# Mutating a minibinder against a tyrosine-type recombinase/integrase

The target is a tyrosine-type recombinase/integrase from an Acidobacteriota bacterium, a member of a family of enzymes that cut and rejoin DNA. The sequence used here may represent a single domain of the protein.

Target sequence: MPTESSKTIDQNAKNFLTTSEMKKFLAAARKSRHGVRNFCLMLTAYRHGLRVSELVDIRLKDLDLETGRLYVRRLKGSLSTHQPIEGDELRAIRAWLRERENYPNSSSNYLYLSERGPMTRQSINYLVEQTGKRAKLNFKVNPHMLRHSTGYYLANKGCDTRLIQDYLGHKNITHTVRYTRTAAHRFEGLWR

Starting minibinder, 63 residues: DIQILLRAFRKVYDRFSKKLGTSDIEDLLNNPDFRGQAEWFWNFFFKDMGITFEEFLEKVERA

This is the structural model for those sequences.
């Protein structure tokens, strides 16, 4: 719900989507031409706080649909984690995988495909912006805002800041500490 | 709106204050774990809003 300041809000100061705005954004993604893919893709980006480069790099082997886990491979120097996939996201992934079988290059190891092959960073940037327009949000949406929205959601839920930091894959400290901080069970329940 | 975020970090401040036996922000910042969490939280949520680290800490103290 917008505050009184929303009438004078500086577009440059908007850096995340509220829960209400995220619902509109995801609904808009589902209504697009490639709605099953786009909904799944945007939901994945949001639920796991992904940078666009991380999103395009997801491989089928990173998914464990039996246990509902995603290996979130982060950029070099950042903390990679195993994270749970909640039921709604799991259903979205399964729906996408069924449609993915009909895409060109369905033999690819990459999770997200366009009709021209694995999706590119440029395609994702464009898709996110167009989805924001379709959702009729009063500001432009970019992929970093989805990741900031993950942080905002978790902070608002009252999660410990060290947990949020690890979940979002911020700078590694040590190899040994990294292993103890990456286990999926640490992140159970965050999106329930 | 920034108040939700400030209250979230205020919980961290309160936990460290209780653990360390001080409410003095300078004493808390001498603890590397508290400093690291404060710097990360500020950098992720507030730096792009043009709020300095010192302003963030002042706002947390009043939250």
């Amino acid at each position: 719900m917008p505050t009184e300041s929303s009438k004078t809000i500086d577009q440059n100061a908007k850096n995340f989507l509220t829960t209400s705005e995220m619902k509109k954004f995801l609904a808009a993604a589902r209504k697009s031409r490639h709605g099953v893919r786009n909904f799944c893709l945007m939901l994945t980006a949001y639920r796991h706080g992904l940078r666009v480069s991380e999103l395009v790099d997801i491989r089928l082997k990173d998914l464990d649909l039996e246990t509902g886990r995603l290996y979130v491979r982060r950029l070099k120097g950042s903390l990679s984690t195993h994270q749970p996939i909640e039921g709604d996201e799991l259903r979205a992934i399964r729906a996408w995988l069924r449609e993915r079988e009909n895409y060109p290059n369905s033999s690819s190891n990459y999770l997200y495909l366009s009709e021209r092959g694995p999706m590119t960073r440029q395609s994702i940037n464009y898709l996110v912006e167009q989805t924001g327009k379709r959702a009729k949000l009063n500001f432009k949406v970019n992929p970093h805002m989805l990741r900031h929205s993950t942080g905002y959601y978790l902070a608002n839920k009252g999660c410990d800041t060290r947990l949020i930091q690890d979940y979002l894959g911020h700078k590694n400290i040590t190899h040994t500490v990294r292993y103890t901080r990456t286990a999926a069970h640490r992140f159970e329940g965050l999106w329930r | 709106d920034i108040q939700i975020l400030l209250r979230a970090f205020r919980k961290v401040y309160d936990r460290f204050s209780k653990k360390l036996g001080t409410s003095d922000i300078e004493d808390l910042l001498n603890n590397p774990d508290f400093r690291g969490q404060a710097e990360w939280f500020w950098n992720f949520f507030f730096k792009d809003m043009g709020i300095t680290f010192e302003e963030f800490l002042e706002k947390v103290e009043r939250a």

The site was mostly helical, spanning target residues R147 to L168, with loop residues such as N15, F16, D160 and H170 alongside. It offered nonpolar surface at Y152, A155, I164 and L168, and a polar stretch at D160, T161 and R162. The binder faced it with helices 1 and 3.

All structures and binding outcomes here were computed, and none has been tested by experiment. Each variant was made from, and compared with, the best design up to that point, called the current lead.

## W40H

In the starting design, W40 on binder helix 3 lay against target I164, Q165, L168 and H170. Changing it to histidine was predicted to make the binder hold the target more loosely.

The variant could not be placed on the target with confidence. Histidine is aromatic, but smaller and more polar than tryptophan, and probably could not cover the same nonpolar surface. W40 was kept.

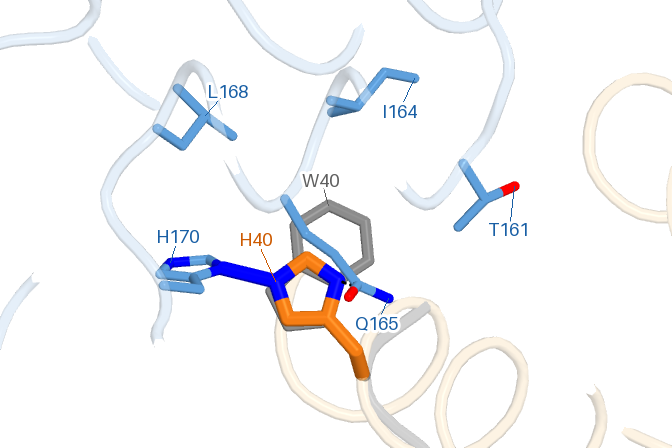
W40H near target I164, Q165, L168 and H170, with the old side chain in gray, the new one in orange and target residues in blue. In every panel, a dashed line is a polar contact in that particular model; the text goes by what most predictions agree on, which may be fewer bonds.

## Q37R

Binder Q37, also on helix 3, formed a hydrogen bond with target T161. With arginine in its place, the modelled interaction gained strength over the current lead.

R37 kept that hydrogen bond and added a salt bridge to target D160. It also rested against target R162, bringing two positive charges close together, but the gains apparently outweighed any repulsion. Nearby, binder W40 acquired a hydrogen bond to target H170, and binder F44 came into contact with the same histidine. Q37R became the current lead.

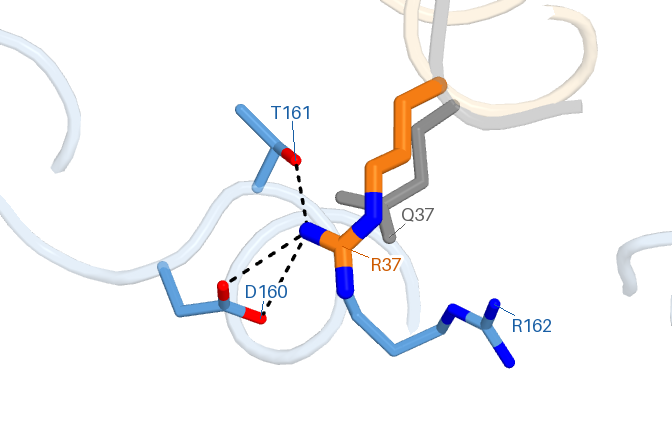
Q37R beside target D160, T161 and R162.

## P32K

Binder P32 on helix 3 had no lasting contact with the target. Against the current lead, P32K was predicted to leave binding essentially unchanged.

The lysine found no partner either. Elsewhere, binder V12 settled against target T161 and binder F44 left target H170, with no evident net effect. The position was probably too far from the target to matter, and the mutation was not carried forward.

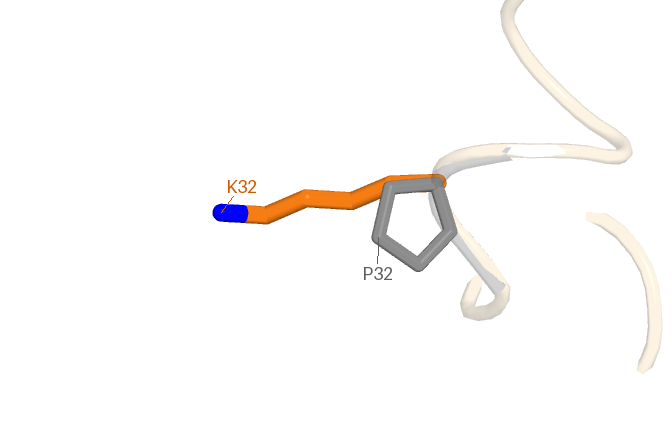
P32K, with no target residue close enough to be drawn.

## L5F

L5 on binder helix 1 nestled against target F16 and Y152. Following its mutation to phenylalanine, the binder was expected to bind less tightly.

F5 touched both residues and reached target A155 as well, while binder V12 met target T161. However, binder A8 lost contact with A155, and the hydrogen bonds from R37 to target T161 and from W40 to target H170 disappeared. The bulkier ring may have shifted the binder enough to disturb distant interactions, so a local gain in contact came at a wider cost. L5 stayed.

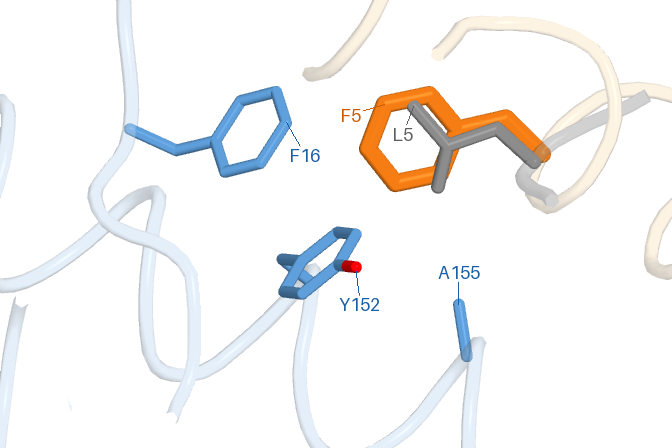
L5F among target F16, Y152 and A155.

## F41Q

Binder F41 on helix 3 sat against target A155 and T161. With the current lead as the baseline, F41Q sharply lowered predicted affinity.

No reliable bound arrangement emerged. Phenylalanine can cover the methyl groups of alanine and threonine, whereas glutamine brings a polar amide that is costly to bury without hydrogen-bond partners. The loss of that nonpolar cover was a likely cause, and the variant was dropped.

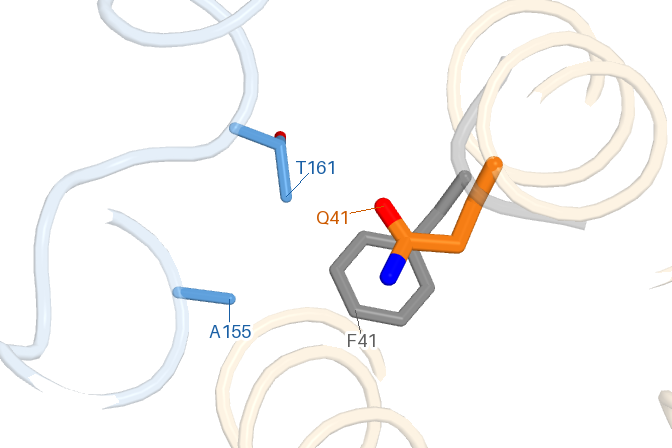
F41Q next to target A155 and T161.

## D48N

D48 on binder helix 3 only grazed target N15. The D48N variant was predicted to bind much like the current lead.

N48 did form a hydrogen bond with N15. A bond at the margin of an interface often just replaces one made to water, which may explain why it brought no clear benefit. The lead retained D48.

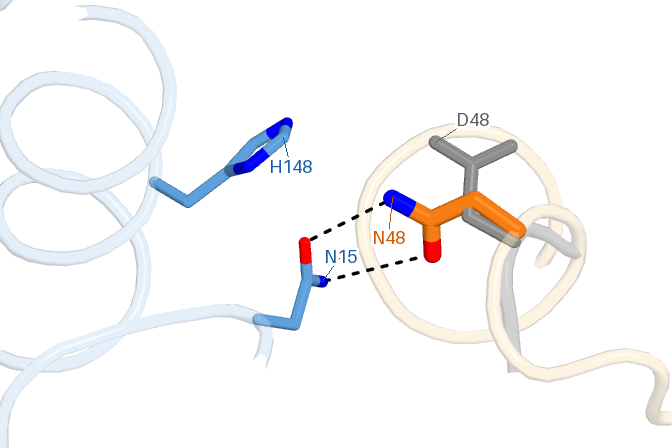
D48N with target N15 and H148.

## A8S

Binder A8 on helix 1 made a close nonpolar contact with target A155. With serine there, the computed interaction kept about the strength of the current lead.

S8 still touched A155, although binder F41 no longer did. Serine is only a little larger than alanine, and its hydroxyl seemed to be accommodated without adding anything useful. A8 remained.

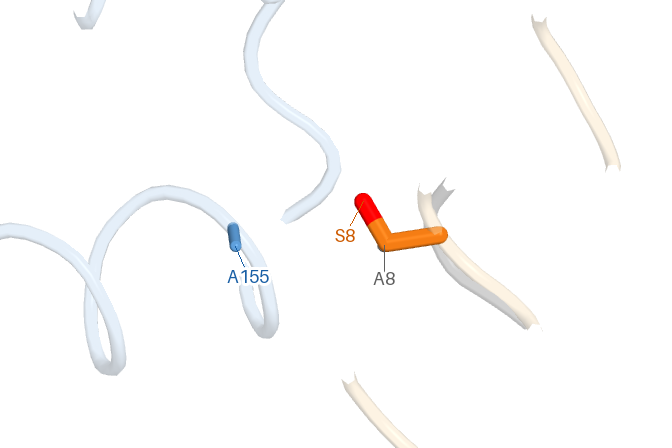
A8S facing target A155.

## F44V

F44 on binder helix 3 was surrounded by target R147, H148, L168 and H170. Against the current lead, F44V was predicted to make a far poorer binder.

The model gave no trustworthy position for this variant on the target. Valine is nonpolar but short, and probably could not span the space that the ring had filled. Its branching near the backbone also suits a helix less well. F44 was retained.

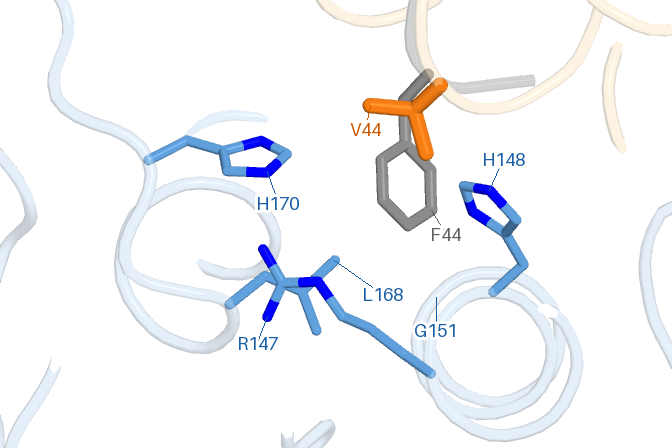
F44V amid target R147, H148, G151, L168 and H170.

## L5A and W40L

This variant changed both contacting helices. Binder L5 touched target F16 and Y152, while binder W40 covered target I164, Q165 and L168 and hydrogen-bonded to H170. Following the two mutations, the binder was expected to bind far less tightly.

Its placement on the target became uncertain. Both replacements were smaller, and leucine also lacks the ring NH of tryptophan, so packing was probably lost in two places. Neither mutation was tried alone, which left their shares of the damage unknown. Neither was kept.

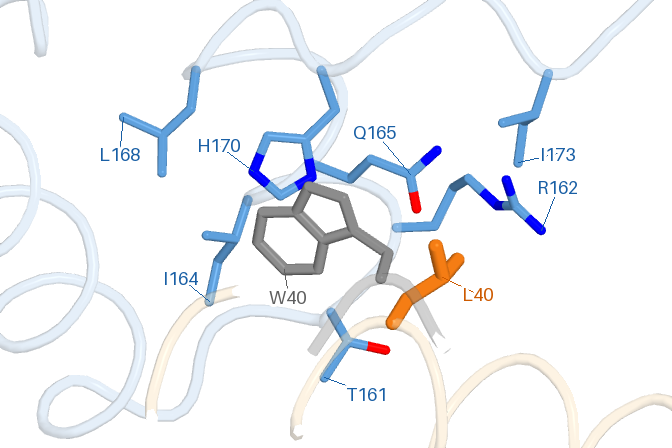
W40L with surrounding target residues including I164, Q165, L168 and H170.

## D33E

Binder D33 on helix 3 formed a salt bridge with target R162. Relative to the current lead, D33E held predicted affinity near baseline.

The longer E33 made only glancing contact with R162. Binder A8 and F41 lost touch with target A155, the W40 hydrogen bond to target H170 vanished, and binder V12 met target T161. These contacts did not readily explain the even result, though it suggested that the salt bridge was not essential. D33 stayed.

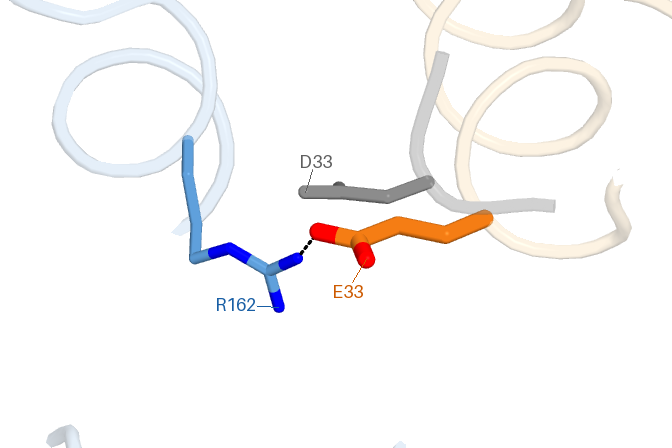
D33E beside target R162.

## L5K

Binder L5, still lying against target F16 and Y152, was next changed to lysine. The variant was predicted to bind much more loosely.

It had no dependable binding pose. A charged amine was probably unwelcome against this aromatic patch. Together with L5F, the result suggested that the position needed both nonpolar character and about the size of leucine, which was kept.

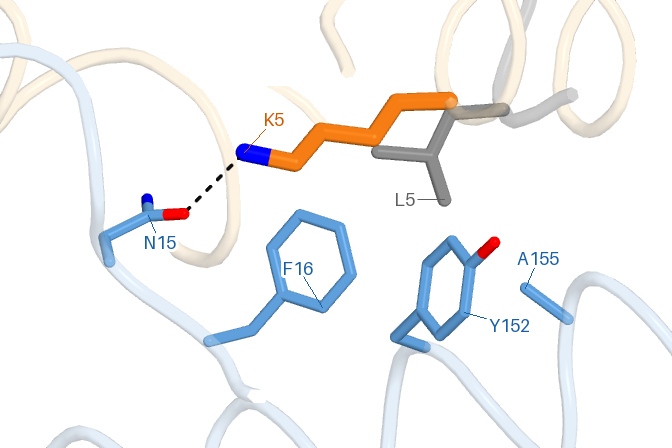
L5K near target N15, F16, Y152 and A155.

## F41I and F44Q

Binder F41 contacted target A155 and T161, and F44, a helical turn away, contacted target R147, H148, L168 and H170. With isoleucine at 41 and glutamine at 44, the modelled interaction lost a great deal of strength against the current lead.

Again the binder could not be confidently positioned. Removing both rings probably stripped much of the packing surface from helix 3. The effects could not be separated, although the result agreed with the earlier single mutations at these positions. The variant was discarded.

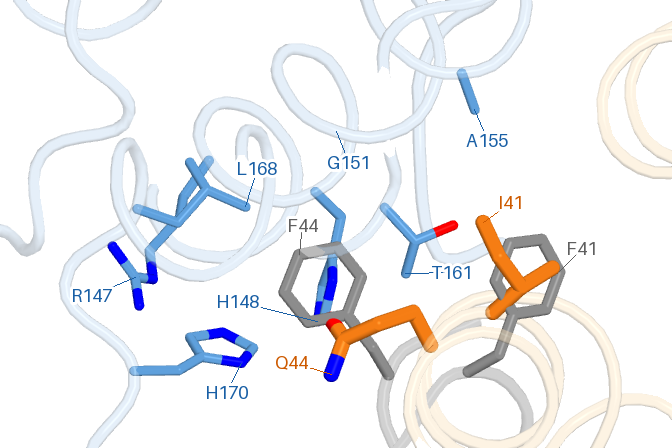
F41I and F44Q with target residues including H148, A155, T161, L168 and H170.

## V12T

V12 on binder helix 1 just brushed target T161. Against the current lead, V12T was predicted to produce a far better binder.

T12 formed a hydrogen bond with T161. Threonine has nearly the shape of valine, with a hydroxyl replacing one methyl group, so it probably supplied a polar partner without disturbing the fit. Unlike the peripheral bond made by N48, this one engaged a target residue already flanked by binder R37 and F41, where shelter from water may have made it worth more. V12T joined Q37R in the current lead.

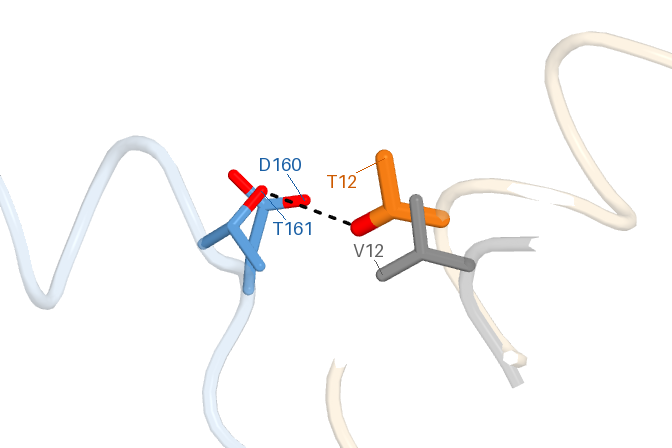
V12T alongside target D160 and T161.

## I4M and R10K

On binder helix 1, I4 lay against target Y152 and N156, while R10 had no persistent target contact. Following I4M and R10K together, the binder was expected to bind more tightly.

M4 kept the contacts of isoleucine and extended to target A155, while K10 remained unengaged. The longer, more flexible methionine may have fitted the surface better, but no variant isolated it, so the gain belonged to the pair. Both were carried into the current lead.

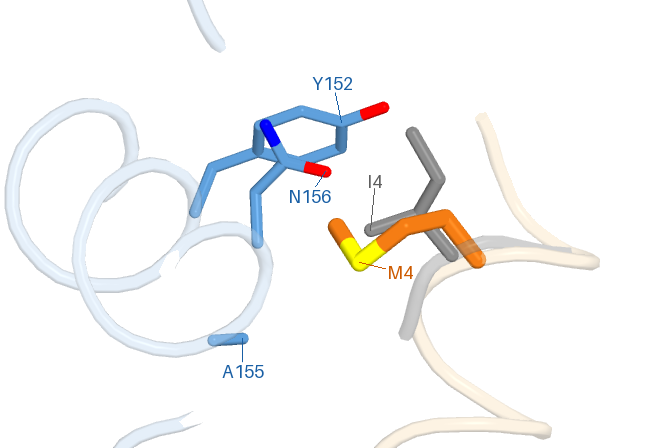
I4M against target Y152, A155 and N156.

## R15Y and F41L

R15 on binder helix 1 made a salt bridge with target D160, and binder F41 rested on target T161. Compared with the current lead, R15Y with F41L greatly lowered predicted affinity.

Y15 had no stable target contact, and L41 scarcely reached T161. The salt bridges from binder R37 to target D160 and from binder D33 to target R162 were also lost, as was the contact of M4 with target A155. Losing charge pairing and aromatic packing together probably loosened the whole region, though neither mutation could be blamed alone. Both were rejected.

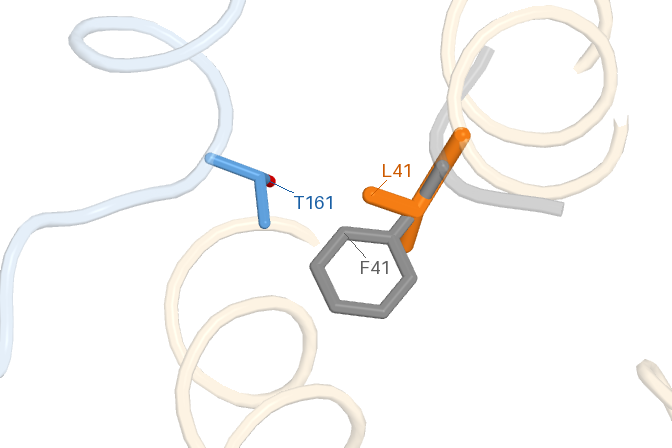
F41L near target T161.

## The final design

The best design overall carried I4M, R10K, V12T and Q37R. It was predicted to bind far better than the starting design, with a confidently modelled interface.

Final sequence: DIQMLLRAFKKTYDRFSKKLGTSDIEDLLNNPDFRGRAEWFWNFFFKDMGITFEEFLEKVERA

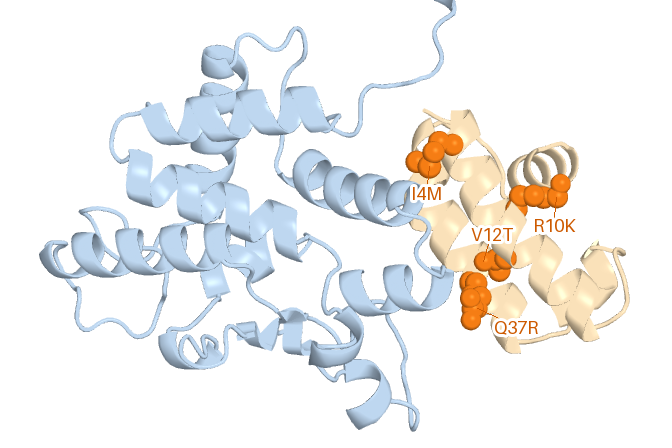
The final complex, with the target in pale blue, the binder in pale orange and side chains that differ from the start as orange spheres.

## What this target wants from a binder

The predictions favored large aromatic side chains on binder helix 3: W40 over target I164, Q165, L168 and H170, F41 against T161, and F44 beside R147, H148, G151 and L168. On helix 1, they favored leucine at position 5 against target Y152, with a small residue at 8 facing A155. Methionine at 4 suited the neighboring surface, though it was only tried together with R10K.

Around target D160 and T161, the models favored well-placed polar groups: threonine at binder position 12 to hydrogen-bond with T161, and arginine at 37 to engage both residues. Binder R15 also paired with D160 and appeared worth keeping. The substitutions tried at binder positions 32, 33 and 48 made little predicted difference.

The changes to avoid, according to these predictions, were smaller or more polar replacements at binder positions 40, 41 and 44, and a bulky ring or a charge at position 5.